# Reading a predicted antibody interface, one substitution at a time

The target is a glyoxalase/fosfomycin resistance/dioxygenase domain-containing protein from Bacillaceae.

Target sequence: MRFHHLGLEVFSIDDSLSFYCGYLQFELEQVLLLGGEKIYFLTNGGLRLELVESKEAPNMHICFEVKEFPANLPADKEYHSYENGWESCFFNNGEGQLIELLKRN

Starting design, VH and VL, each numbered sequentially from its first residue: VH: EVQLVESGGGLVQPGGSLRLSCAASGFTVKDYQMNWVRQAPGKGLEWVSYIRSRGGSAYYADSVKGRFTISRDNAKNSLYLQMNSLRAEDTAVYYCARYSSFYDSDQPGVALEYWGQGTLVTVSS VL: DIVMTQSPLSLPVTPGEPASISCRSSQSLLTLVGITYFDWYLQKPGQSPQLLIYLVSKRFSGVPDRFSGSGSGTDFTLKISRVEAEDVGVYYCMQDKSDITFGQGTRLEIK

Computed backbone of the complex, before any changes:
Amino acid sequence: MRFHHLGLEVFSIDDSLSFYCGYLQFELEQVLLLGGEKIYFLTNGGLRLELVESKEAPNMHICFEVKEFPANLPADKEYHSYENGWESCFFNNGEGQLIELLKRN
Amino acid sequence: EVQLVESGGGLVQPGGSLRLSCAASGFTVKDYQMNWVRQAPGKGLEWVSYIRSRGGSAYYADSVKGRFTISRDNAKNSLYLQMNSLRAEDTAVYYCARYSSFYDSDQPGVALEYWGQGTLVTVSS
Amino acid sequence: DIVMTQSPLSLPVTPGEPASISCRSSQSLLTLVGITYFDWYLQKPGQSPQLLIYLVSKRFSGVPDRFSGSGSGTDFTLKISRVEAEDVGVYYCMQDKSDITFGQGTRLEIK
């Protein structure tokens, strides 16, 4: 299990791209479509951000890459399968933090 | 193979409520952004609401915010629209539609690929 | 909200003739990543809407090559090189740069 990205919901993709890429020297790594959602991956020095546009109060999540999903995940777990063959599981930890486990392949 | 079938439309008085259903087959509803789009008689298309795949956050057009609630049921593979405090201007055919990803070009594309046949809601005294 | 304005709203066409439909957005649809989320949909009489073109110019699977889309920024065009009877219906433009919005529709009919 290893860190994959910090997920950020943002009000404006263009404003966020201007800030992270123009001001903080992030580079656009990839634009990806997961379940019809537009996903923007930015990188800087091994740090990866995932940007998604949201009209509600912005939320955050931390994503770890796994080879297999562990057993006994919290009851609020929600699994997703994506068109590119990726799978993920979202859940809240015991501290109110949103966690994603990402399985590629 | 992919199909969307709306139901639950009907005649209702102003101030009333209806719940629309959209039964999906050939895909898993929670893995896609799902939408409601409506069309008043003789009028154009108006986006109403969507629910995101990841996290299930819901968004609404200003005209329905506070009155309508979009939801999904993973066990039934279905999308819902709860409509409360209905008004005459809510009279429309309501479509559910799946937002799909297209990877067959150099740029990633999204579009409303699959639409149901619609269900008519009539709000009249 | 981004307002999408179509012209003309009614388009009578003789079969075999070309047709052109314009759509203008109230603000630029260009993104910093160079992707323009702009689609065309057709609603044939008595049917649900169907996707024709996405990403400004990409024809959806099964859409005849007589349909073509073009444009950038705020100005977009759908062209039909030779109108056929089955092309009758209402054409809608749509943007998804910020909150999905549709144009008011262009009714194409055979005269």

None of these binders has been made or tested: the structures are computed, and every effect on binding is a prediction.

## CDR-H3 beside the target's Gly36

Does Tyr99Gln in VH affect how the binder binds the target? Tyr99 sits in CDR-H3, where its ring packs against the target's Gly36.

Result: It is predicted to: binding improves. Gln99 still lies against Gly36, and its side chain now also hydrogen-bonds to that residue's backbone. A likely reason is that a polar amide can satisfy exposed backbone where the tyrosine offers only packing. Gln99 joins the working design.

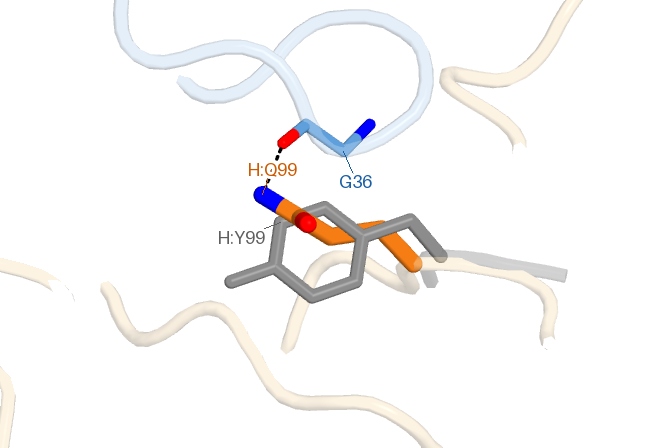
VH Tyr99Gln beside the target's Gly36, with the old side chain in gray, the new one in orange and the target residue in blue. Each close-up shows one of several predicted models, with close polar atoms joined by dashes; a bond that most other predictions lack is treated as absent in the text.

## Arg54 and the residues around it

What is the best estimate for Tyr32His/Arg54Leu/Tyr103Asn in VH together with Tyr37Ile in VL: is binding strengthened, weakened or preserved? In CDR-H2, Arg54 forms salt bridges with the target's Glu50 and Glu100, packs on Tyr82 and Phe90, and hydrogen-bonds to Glu37 through its backbone. Tyr32 packs on Gly35 and Glu83. Tyr103 packs on Leu33 and hydrogen-bonds to its backbone, while VL Tyr37 packs on Lys38.

Result: Weakened greatly, by this prediction. The model finds no dependable placement for the mutant, so there are no new contacts to read. Losing the positive charge of Arg54 near two glutamates is a plausible cause, but four substitutions arrive together and the blame cannot be divided. The working design stays as it was.

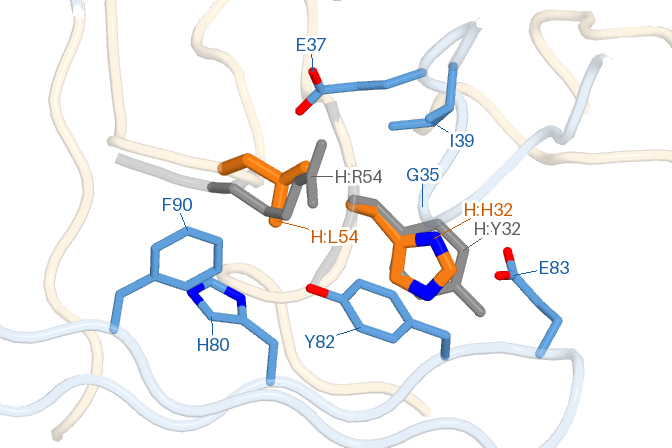
VH Arg54Leu and Tyr32His, drawn with target residues including Glu37, Tyr82, Glu83 and Phe90.

How well would the binder recognise the target with Gln33Val/Arg54Ile/Pro108Val in VH and Tyr37Val in VL? Gln33, in CDR-H1, shares a backbone-to-backbone hydrogen bond with the target's Gly35. Pro108, in CDR-H3, packs on Val31 and Leu33. Arg54 and VL Tyr37 make the contacts just described.

Result: Recognition is predicted to suffer badly. Again the mutant has no trustworthy pose. Isoleucine, like leucine, cannot replace the charge of Arg54, which fits the outcome without proving the cause, since the other three substitutions could contribute. The working design is unchanged.

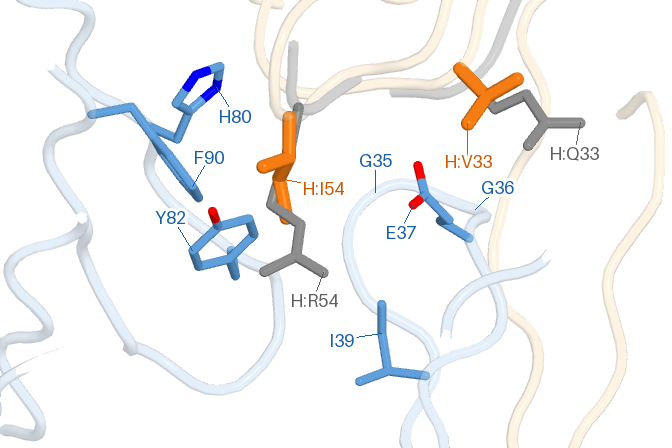
VH Arg54Ile and Gln33Val, drawn with target residues including Gly35, Glu37, Tyr82 and Phe90.

## CDR-H3 along Leu33, Gly35 and Gly36

If VH carried Ser101Asp, would the binder hold onto the target more firmly? Ser101 packs on the target's Leu33, and its side chain hydrogen-bonds to the backbone of Gly36 and to Glu83. The substitution places a negative charge close to that glutamate.

Result: Yes, more firmly, the prediction says. Asp101 packs on Leu33 and Gly35, and its side chain hydrogen-bonds to the backbone of both Gly35 and Gly36. VH Tyr32 picks up a hydrogen bond to Glu83, while Gln99 loses its bond to Gly36. The added backbone bonding may outweigh the repulsion between Asp101 and Glu83. Asp101 is carried forward.

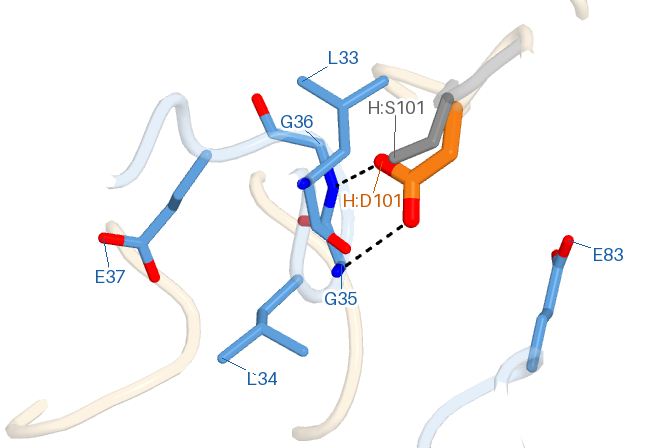
VH Ser101Asp, drawn with target residues including Leu33, Gly35, Gly36 and Glu83.

Does Gly109Glu in VH change how the binder binds the target? Gly109, also in CDR-H3, only grazes Leu33.

Result: It is predicted to: binding weakens severely. Glu109 touches Leu33 no more than the glycine does, so the direct contact explains little. The differences lie elsewhere: VH Lys30 loses its backbone hydrogen bond to His80, Tyr32 its packing on Gly35, and Asp101 its packing on Leu33. Perhaps a large, charged side chain in place of a glycine disturbs the surrounding loops. The substitution is dropped.

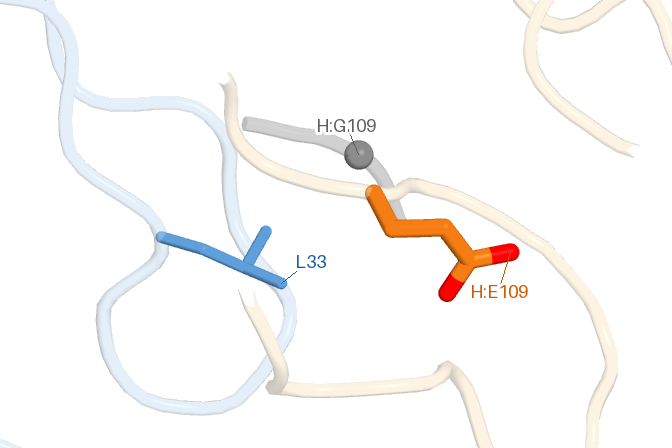
VH Gly109Glu beside the target's Leu33.

What is the best estimate for Pro108Val in VH, this time on its own: stronger, weaker or preserved binding? Pro108 packs on Val31 and Leu33.

Result: Preserved, by this prediction. Val108 packs on the same two residues, as one modest nonpolar side chain standing in for another reasonably would. This also makes Pro108Val an unlikely main culprit in the earlier four-part mutant. With no gain, the working design keeps Pro108.

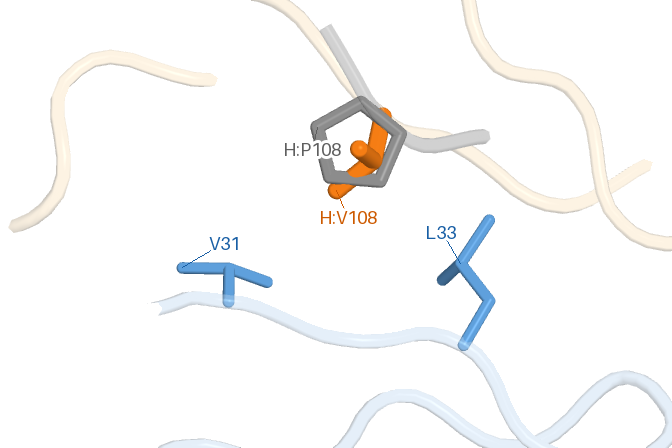
VH Pro108Val against the target's Val31 and Leu33.

## CDR-H1, CDR-H2 and the target's Asp14 helix

What do Asp31Asn/Tyr32Trp/Gly55Gln in VH and Leu32Tyr in VL do to recognition of the target? Asp31 hydrogen-bonds to His80 and to the backbone of Ser81, and packs on both residues. Tyr32 packs on Gly35 and Glu83 and hydrogen-bonds to Glu83. Gly55 has no lasting contact. VL Leu32 hydrogen-bonds through its backbone to Asp14 and packs on Asp14, Leu17 and Ser18.

Result: Recognition is predicted to improve. Asn31 keeps its polar bonds to His80 and Ser81. Trp32 still packs on Gly35 and Glu83 but gives up the hydrogen bond. Gln55 now bonds to Glu9 and packs on Leu98, and VL Tyr32 keeps the Asp14 bond while packing on Leu17, Ser18 and Cys21. New contact from Gln55, where glycine has no side chain to offer, may help, but the gain belongs to the set. All four substitutions enter the working design.

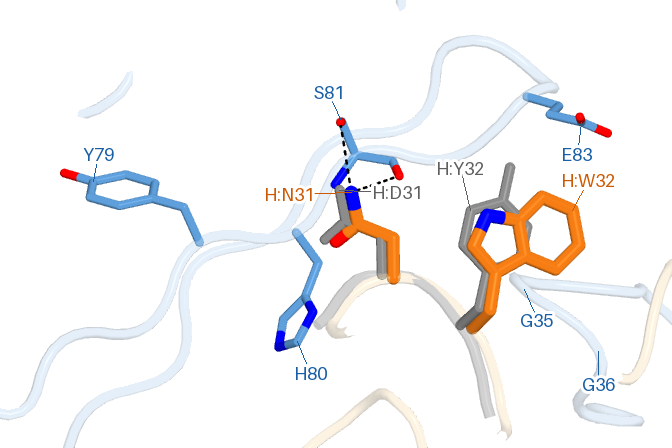
VH Asp31Asn and Tyr32Trp, drawn with target residues including Gly35, His80, Ser81 and Glu83.

## The light chain from Leu28 to Tyr40

With Tyr37Phe in VL, would the binder hold the target more firmly? Tyr37 packs on Lys38 and hydrogen-bonds to Tyr40.

Result: No, about as firmly as before, according to the prediction. Phe37 keeps the packing on Lys38 and, lacking a hydroxyl, loses the bond to Tyr40. That bond therefore seems to count for little here. The working design keeps Tyr37.

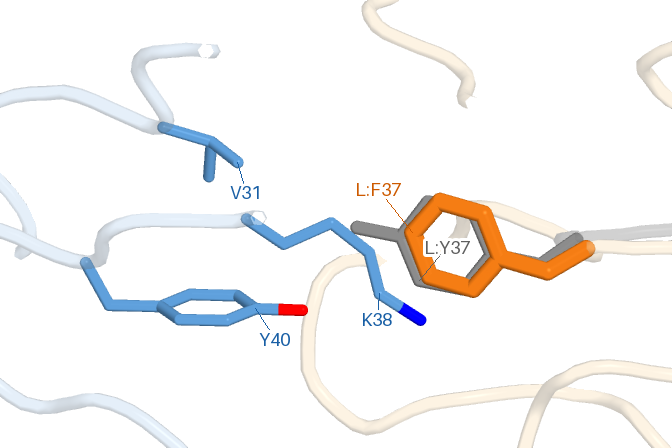
VL Tyr37Phe, drawn with the target's Val31, Lys38 and Tyr40.

Does Val33Thr in VL affect binding? Val33 packs on a mostly nonpolar patch: Leu28, Val31 and Tyr40.

Result: It is not predicted to. Thr33 packs on Tyr40 alone, yet the outcome hardly moves. The two side chains are similar in size, which may limit the disturbance, though the lost contacts alone would suggest a cost. Val33 stays.

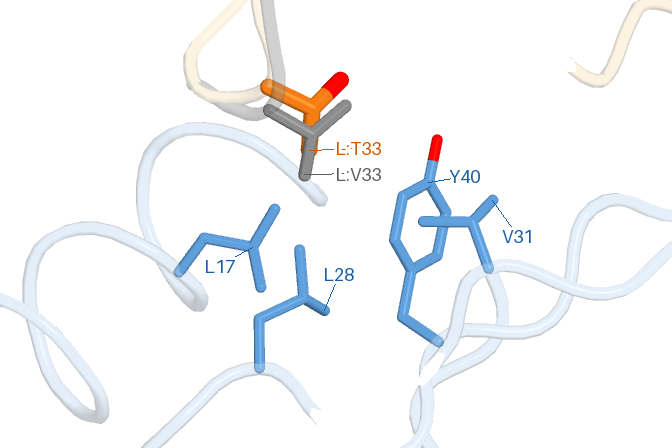
VL Val33Thr, drawn with target residues including Leu28, Val31 and Tyr40.

What is the best estimate for Asp96Tyr in VL: stronger, weaker or preserved binding? Asp96, in CDR-L3, forms a salt bridge with Lys38 and hydrogen-bonds to it through its backbone.

Result: Preserved, by this prediction. This is surprising, because Tyr96 makes only slight contact with Lys38, and VH Val110 also stops packing there. The contacts do not explain why so little changes. Asp96 remains.

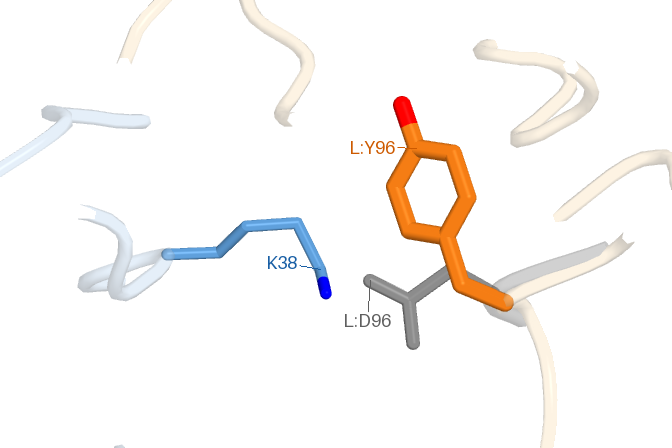
VL Asp96Tyr beside the target's Lys38.

## Heavy-chain loops along the target's polar edge

How does recognition fare with Gln33Tyr/Tyr59Trp/Asp101Leu in VH and Thr31Arg in VL? Gln33 shares its backbone bond with Gly35, and Tyr59 packs on Lys55. Asp101 packs on Leu33 and hydrogen-bonds to the backbone of Gly35 and Gly36, close to Glu83. VL Thr31 makes slight contact with Asp14.

Result: Recognition is predicted to suffer badly, and the model offers no reliable pose. Leucine's side chain cannot form the hydrogen bonds Asp101 makes, which may contribute, but the mutant does not separate the four effects. The working design stands.

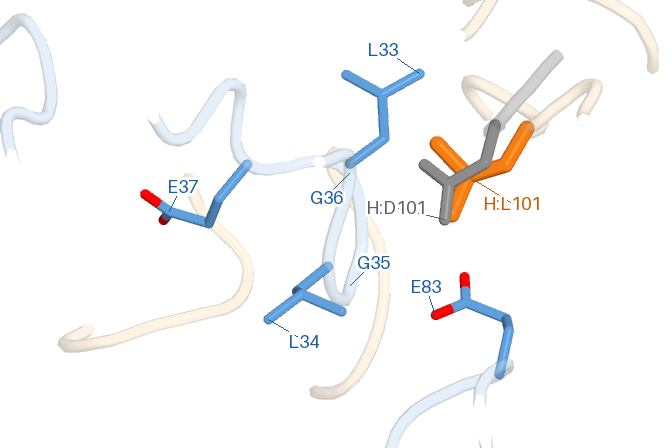
VH Asp101Leu, drawn with target residues including Leu33, Gly35, Gly36 and Glu83.

If VH carried Lys30Leu/Asn31Gly/Arg52Lys/Gln99Asn, would the binder hold on more firmly? Lys30 hydrogen-bonds to the backbone of Tyr79 and, through its own backbone, to His80. Asn31 bonds to His80 and Ser81. Arg52 bridges Glu9 and Glu37 and packs on Glu37 and Val52. Gln99 packs on Gly36 and bonds to its backbone.

Result: No, far less firmly, the prediction says. Leu30 packs on Glu78 and His80 without the hydrogen bonds, and Gly31 has little contact left. Lys52 keeps Glu37 but loses Glu9, while Asn99 retains both of Gln99's contacts. The shared loss of polar bonding is a reasonable suspect, though no single substitution can be singled out. None is kept.

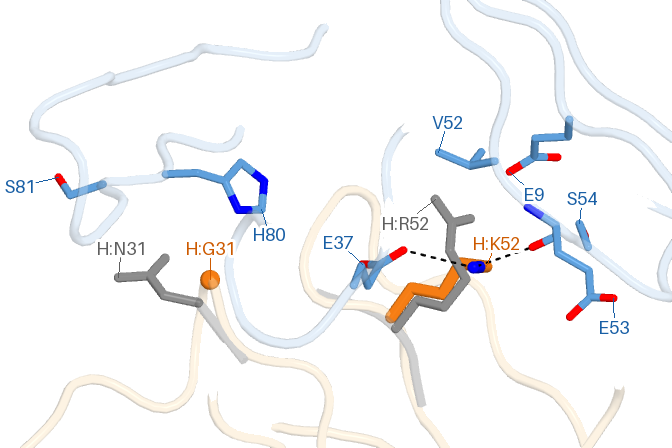
VH Arg52Lys and Asn31Gly, drawn with target residues including Glu9, Glu37, His80 and Ser81.

## The Asp14 helix and Leu33 revisited

Does Tyr32Leu in VL, which restores the starting residue, affect binding? Tyr32 hydrogen-bonds through its backbone to Asp14 and packs on Leu17, Ser18 and Cys21.

Result: It is not predicted to. Leu32 keeps the Asp14 bond and packs on Asp14 and Leu17. Because the backbone makes that bond, either side chain can accompany it. The earlier four-part gain thus seems to owe little to VL Tyr32, which nevertheless stays in the working design.

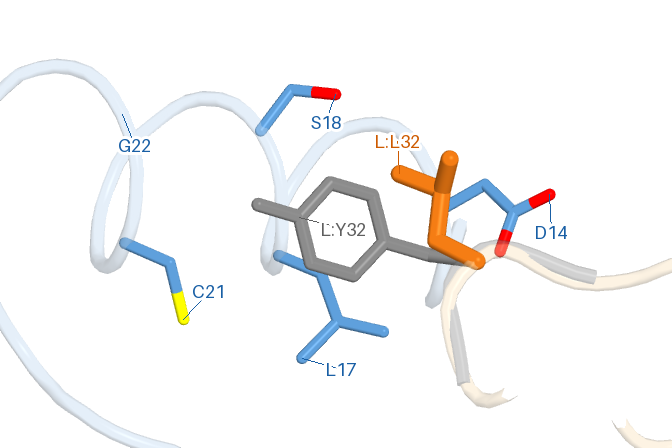
VL Tyr32Leu, drawn with target residues including Asp14, Leu17, Ser18 and Cys21.

What is the best estimate for Phe102Tyr in VH: stronger, weaker or preserved binding? Phe102, in CDR-H3, brushes against Leu33.

Result: Preserved, by this prediction. Tyr102 brushes Leu33 just as lightly, so adding a hydroxyl to a ring with so little contact plausibly matters little. Phe102 is retained.

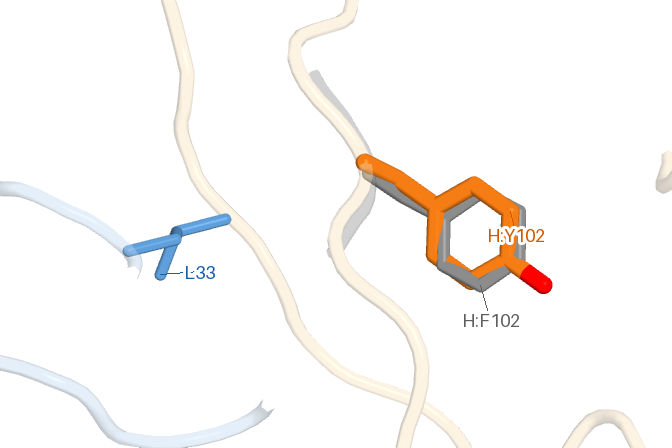
VH Phe102Tyr beside the target's Leu33.

The best design overall is therefore the one carrying Asp31Asn/Tyr32Trp/Gly55Gln/Tyr99Gln/Ser101Asp in VH and Leu32Tyr in VL. It is predicted to bind far better than the start.

Best design, VH and VL: VH: EVQLVESGGGLVQPGGSLRLSCAASGFTVKNWQMNWVRQAPGKGLEWVSYIRSRQGSAYYADSVKGRFTISRDNAKNSLYLQMNSLRAEDTAVYYCARQSDFYDSDQPGVALEYWGQGTLVTVSS VL: DIVMTQSPLSLPVTPGEPASISCRSSQSLLTYVGITYFDWYLQKPGQSPQLLIYLVSKRFSGVPDRFSGSGSGTDFTLKISRVEAEDVGVYYCMQDKSDITFGQGTRLEIK

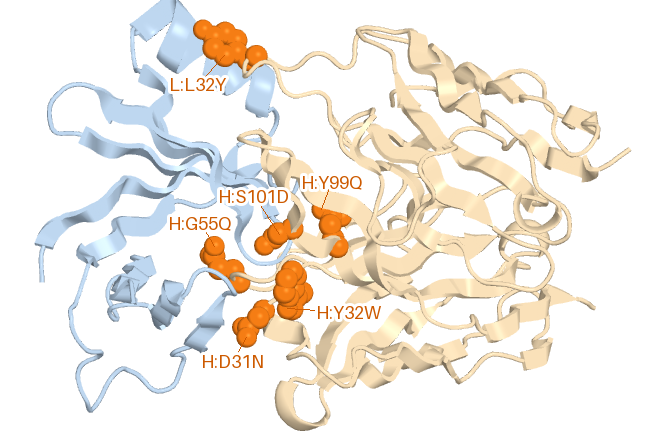
The whole complex, with the target in pale blue, the binder in pale orange and the side chains that differ from the start as orange spheres.

## What this target wants from a binder

The predictions favor polar side chains in CDR-H3 facing the backbone of Gly35 and Gly36: glutamine at VH 99 and aspartate at VH 101 each help when tested alone. Glycine is favored over glutamate at VH 109. At VH 108, proline and valine serve equally well against Val31 and Leu33.

The target's glutamates suit positive charge. Arg54 reaches Glu50 and Glu100, and Arg52 reaches Glu9 and Glu37. Keeping both is the cautious choice, as is keeping Gln33, although each was replaced only within groups that fared badly. Polar contact with His80 and Ser81 from VH 30 and 31 also looks worth keeping, with the same doubt. Asn31, Trp32 and Gln55 arrive in a favorable group, so their separate merits are unknown.

The light chain appears more tolerant. Leucine or tyrosine at VL 32, valine or threonine at 33, tyrosine or phenylalanine at 37, and aspartate or tyrosine at 96 are all predicted to perform alike. At VL 37, isoleucine and valine appear only in failing groups, so an aromatic ring is the safer choice. Above all, the predictions advise against trading several polar or charged heavy-chain contacts for nonpolar side chains at once.